The target is the Ig-like domain of rat mucosal addressin cell adhesion molecule 1.

Target sequence: PSTPLSSEGPCYPEIHQNPEADWELLCEASCGSGVTVHWTLAPGDLAAYHKREAGAQAWLSVLPLGPIPEGWFQCRMDPGGQVTSLYVTG

Starting minibinder sequence: GSKLPKKVSPEAVREALREVRRLRREGASFLEIAKAAHKIMARAVAEASGRLIQGPDLDDEEAMRRFLRENYAEYMPEVVEELLRQ

This is the structural model for those sequences.
């Protein structure tokens, strides 16, 4: 029997606040191959946000630029359907 | 200097327990209760350690139960125990 590998398990997207720009969130799936990520939930109406998606990375910001509002955010990785959420505090 | 253990505030533990119990009395679903508690616990852990805890699919009860055990039991075992009771 071998010891478990540290990287085993399903790949989930990760949500980060940009440390250089507290008005922007990044969803990223660095552990997946050939995946895309998409924002699926944000406070208020997701359509009111500026979104930029590029493969395994997706950015979300408020229009006009301002602090990310307090509330739940959720990002989904496809294929696979793995979902990650984050509660952003104000 | 030495690295101090990361502890959440006892006030946050009490707040989370109070909210879980209140919502349970009001008949809220497990997922509603878990989301409310997760918010309080995530804030408390971020304040104590700087760690932003990533949560599960907000509509997946099994994922939420596993998430709470894996991510909050070390910090706030009393709250996790109460959330997962029944």
């Amino acid at each position: 029997p071998s010891t478990p590998l540290s990287s085993e398990g399903p790949c989930y997207p990760e949500i980060h606040q940009n440390p250089e720009a507290d008005w922007e969130l990044l969803c990223e799936a660095s552990c997946g191959s050939g995946v895309t990520v998409h924002w699926t939930l944000a406070p208020g109406d997701l359509a009111a946000y500026h979104k930029r998606e590029a493969g395994a990375q997706a950015w979300l910001s408020v229009l006009p630029l301002g602090p990310i509002p307090e509330g739940w955010f959720q990002c989904r990785m496809d294929p696979g359907g793995q979902v990650t959420s984050l509660y952003v505090t104000g | 200097g030495s690295k101090l253990p990361k502890k959440v505030s006892p006030e946050a533990v009490r707040e989370a327990l109070r909210e879980v119990r209140r919502l349970r009395r009001e008949g809220a679903s497990f997922l509603e209760i878990a989301k409310a508690a997760h918010k309080i616990m995530a804030r408390a852990v971020a304040e104590a350690s700087g760690r932003l805890i990533q949560g599960p699919d907000l509509d997946d009860e099994e994922a939420m139960r596993r998430f709470l055990r894996e991510n909050y039991a070390e910090y706030m075992p009393e709250v996790v125990e109460e959330l997962l009771r029944q």

All structures and binding effects described here come from computation, not experiment.

What does K39A do to the starting binder? Computed binding goes up. Lysine and alanine at this site in the second helix both rest against the target's Y87, so the long, charged side chain appears unnecessary. This design becomes the reference, the best so far, on which further mutations are made.

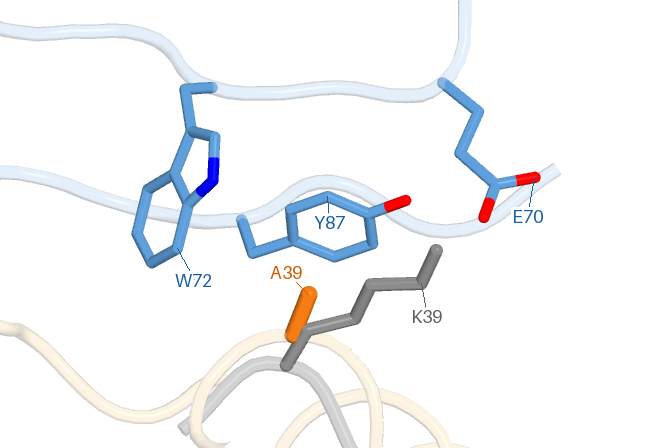
K39A near the target's E70, W72 and Y87, with the old side chain gray, the new one orange and target residues blue. These views use one predicted model apiece and draw its polar contacts as dashes; some don't hold up in repeat predictions, and the text doesn't count them.

How does L52T+G55Q, in the binder's loop, compare? It is a poorer predicted binder. T52 still touches the target's L86, while Q55 keeps the backbone hydrogen bond with S85 and adds contact with W72. However, the pose shifts, and the binder's R43 loses its salt bridge to the target's E70.

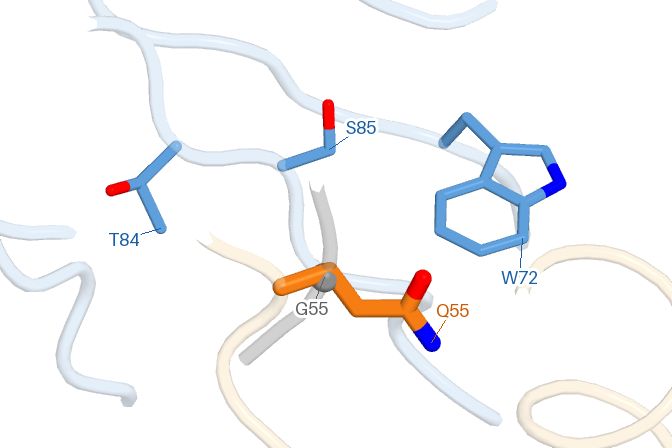
G55Q with the target's W72, T84 and S85.

Does P5A make a difference? Predicted binding is about the same, and the reference stands. Neither residue makes lasting contact with the target from this loop position.

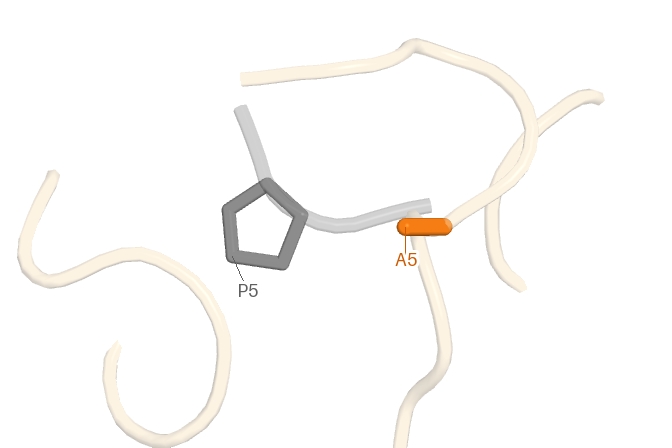
P5A with the old binder overlaid on the new pose and no target residue close enough to draw.

What happens with L58D? The design is far less likely to bind, by the model. In the reference, this loop leucine lies against the target's W72 and S85, and its backbone hydrogen-bonds to Q74. With aspartate, no reliable pose emerges, plausibly because a short, charged group cannot replace a hydrophobic contact with tryptophan.

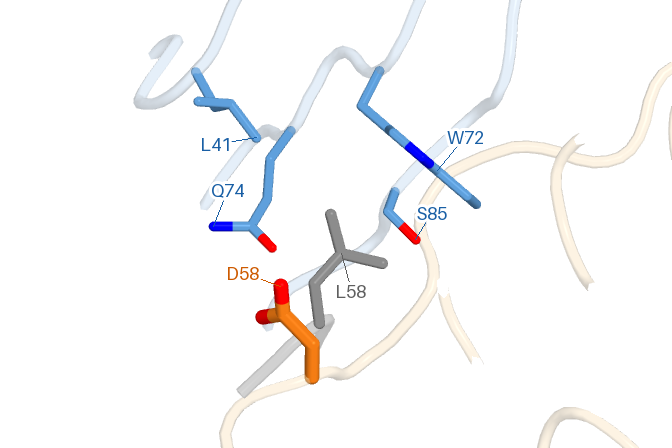
L58D overlaid on the reference pose, beside the target's L41, W72, Q74 and S85.

And with L52F+L58F? Computed binding falls sharply, and the model cannot place the binder with confidence. The leucines had contacted the target's L86 (from position 52) and W72 and S85 (from 58). Rigid aromatic rings may fit poorly there, though either mutation could be responsible.

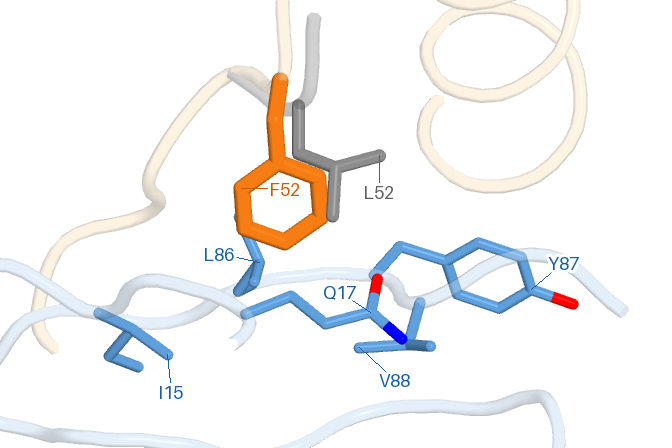
L52F overlaid on the reference pose, among the target's I15, Q17, L86, Y87 and V88.

What does G55Q do alone? Computed binding hardly changes, so the reference stays. Q55 again keeps the backbone bond to the target's S85 and reaches W72. The pose shifts, costing the binder's P56 its bond to S85 and bringing its E47 near the target's like-charged E70. The comparison suggests that L52T, alone or in combination, caused the earlier decline.

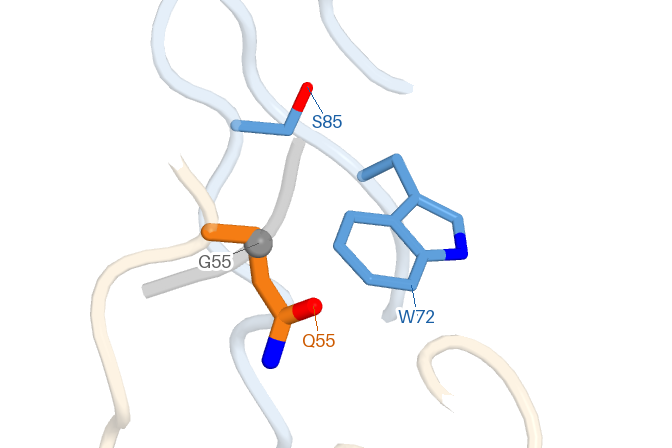
G55Q beside the target's W72 and S85.

How does R43K+L58K fare? It is a much poorer predicted binder, with no dependable pose. The reference's R43 forms a salt bridge with the target's E70, hydrogen-bonds to Y87 and touches T89. Lysine retains that positive charge, so charging the hydrophobic position 58 is the likelier culprit, although this pair cannot establish it.

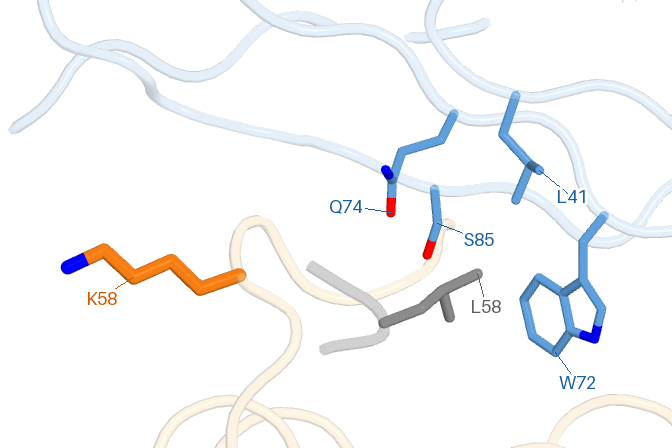
L58K overlaid on the reference pose, with the target's L41, W72, Q74 and S85.

What is the effect of H38A? The design is predicted to bind more tightly. Alanine touches the target's W72 as histidine did, while the binder's K35 gains a backbone hydrogen bond with W72 and its A42 meets Y87. A smaller side chain may let the helix settle against these rings. The reference now carries K39A+H38A.

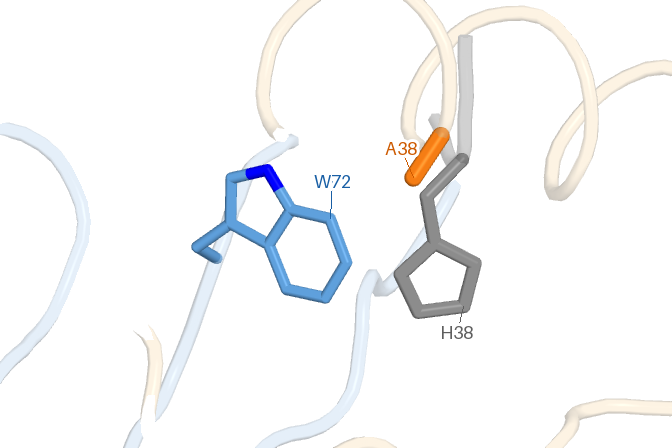
H38A next to the target's W72.

Where does A42Y+D57E lead? Computed binding drops steeply. Y42 contacts the target's Y87 and E57 contacts V83, just as their predecessors did, so the contacts do not explain the loss. Crowding by the larger tyrosine is one possibility.

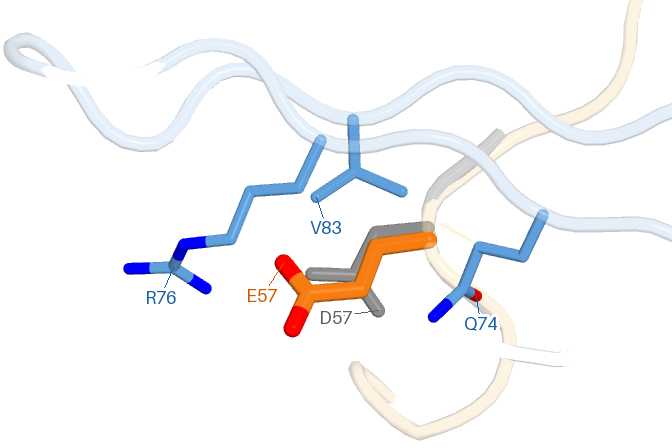
D57E near the target's Q74, R76 and V83.

What about K35R+L58R? This design is predicted to bind much more weakly. R35 only grazes the target's W72 and lacks the backbone hydrogen bond that K35 made. R58 keeps leucine's contacts and also reaches the target's L41, but placing a charge between hydrophobic side chains may be costly.

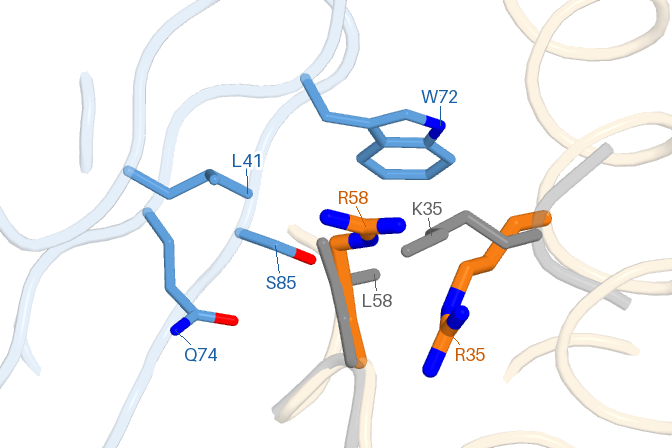
L58R and K35R with the target's L41, W72, Q74 and S85.

How does the model judge K35L+A42G? The binder becomes far less likely to bind. L35 still lies against the target's W72 but loses the hydrogen bond, and G42 scarcely reaches Y87. The binder's Q54 also trades its bond to the target's I15 backbone for one to T84. Glycine may both remove useful packing and loosen the helix, though its effect is not isolated.

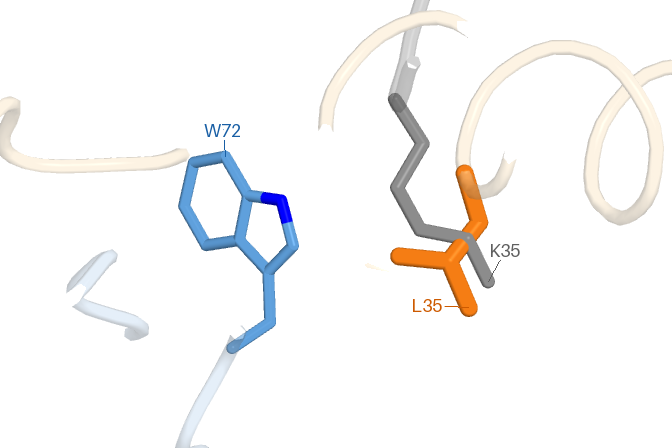
K35L against the target's W72.

What comes of A46I+L52M? The result is a better predicted binder. In the helix, I46 brushes the target's Y87 and T89, where alanine had no steady contact. In the loop, L52 touched the target's Q17, whereas M52 spans Q17, L86 and V88. Flexible methionine seems suited to this largely hydrophobic patch, but either mutation could supply the gain. Both join K39A+H38A in the reference.

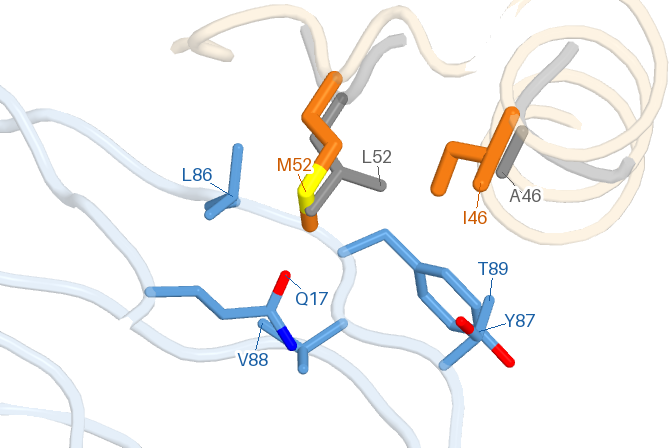
L52M and A46I with the target's Q17, L86, Y87, V88 and T89.

How does A39R+G55L measure up? Computed binding goes down. Both new side chains reach the target's W72, while the contact with Y87 and the backbone bond with S85 persist. Yet the binder's K35 and L58 lose their backbone hydrogen bonds with W72 and Q74, respectively. Added bulk around the tryptophan may displace more useful interactions.

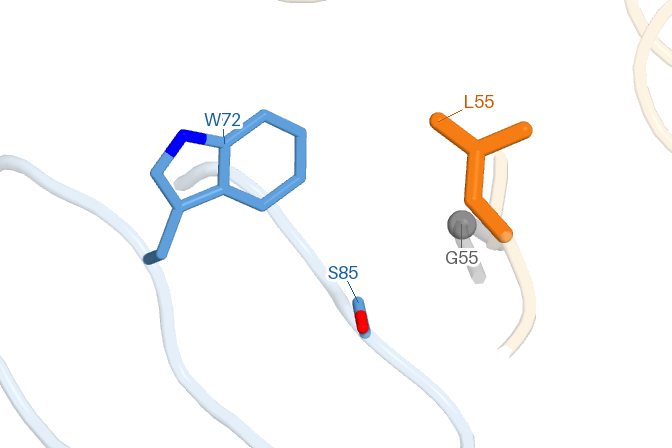
G55L beside the target's W72 and S85.

What does R43K+P56K change? The design is predicted to bind more weakly. K43 preserves the salt bridge to the target's E70 and the contact with T89. K56, however, touches the target's Y12 instead of making proline's backbone bond to S85, and the binder's L58 loses its bond to Q74. This suggests that the trouble lies in the loop, which proline may hold in shape.

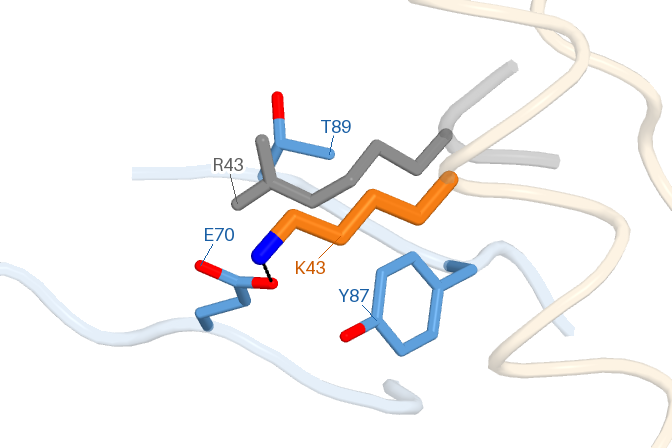
R43K with the target's E70, Y87 and T89.

How does M52V+P56A turn out? It is far less likely to bind, by the model. V52 touches the target's L86 but misses Q17 and V88, which methionine reached. A56 retains the backbone bond to S85. Shorter reach at 52 and a floppier loop could both contribute.

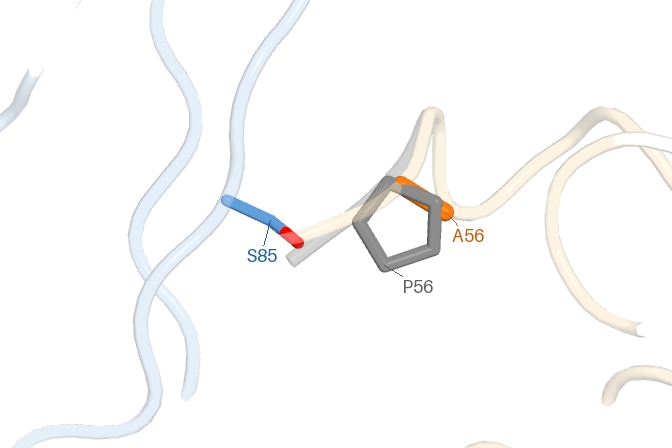
P56A next to the target's S85.

What follows from L58I? The design is a poorer predicted binder. Isoleucine keeps the contact with the target's W72 and the backbone bond to Q74, but touches L41 instead of S85, and the binder's K35 loses its bond to W72. Since the two side chains are isomers, shape appears to matter here as well as hydrophobicity.

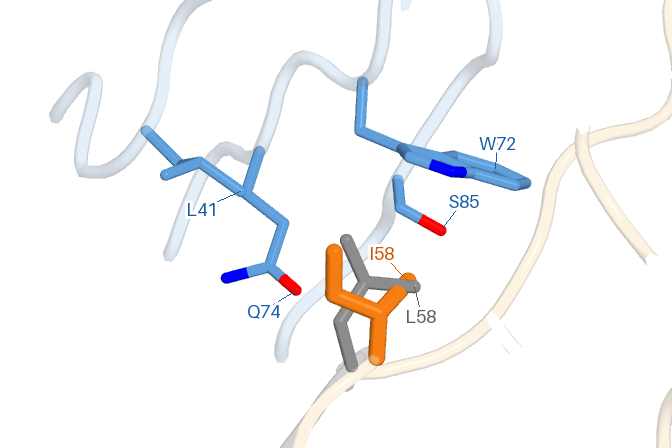
L58I among the target's L41, W72, Q74 and S85.

The best design overall carries H38A+K39A+A46I+L52M. It is a far better predicted binder than the start, with a confidently modelled interface.

Final sequence: GSKLPKKVSPEAVREALREVRRLRREGASFLEIAKAAAAIMARAVIEASGRMIQGPDLDDEEAMRRFLRENYAEYMPEVVEELLRQ

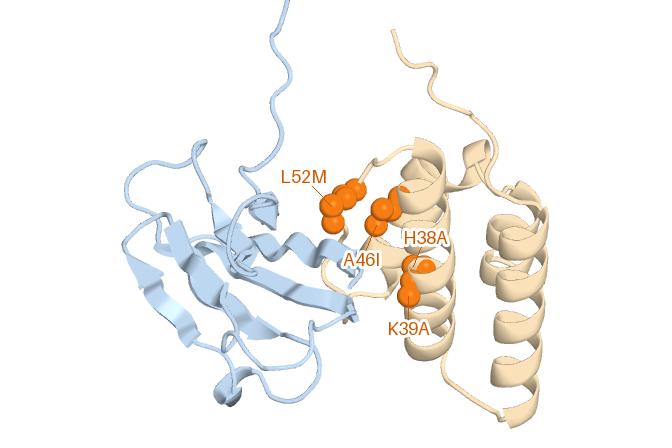
The final complex, with the target pale blue, the binder pale orange and side chains that differ from the start as orange spheres.

For this target, the predictions favor a helix with small side chains facing the target's W72 and Y87: alanine at binder positions 38, 39 and 42. Around these, they favor K35 at the target's W72 and a positive residue at 43, here arginine, paired with E70. Isoleucine at 46 is accepted, though its own contribution is unknown.

In the binder's loop, they favor a long, flexible hydrophobic residue at 52 to cover the target's Q17, L86 and V88, and leucine at 58 against W72. Between them, Q54 hydrogen-bonds to the target's I15 backbone, G55 and P56 bond to S85 through their backbones, and D57 rests on V83.

The predictions argue most clearly against replacing the binder's L58, especially with a charged residue. With less certainty, because the mutations came in pairs, they discourage short or aromatic residues at 52, glycine or tyrosine at 42, replacing K35 or P56, and adding contacts with the target's W72 at the expense of backbone hydrogen bonds.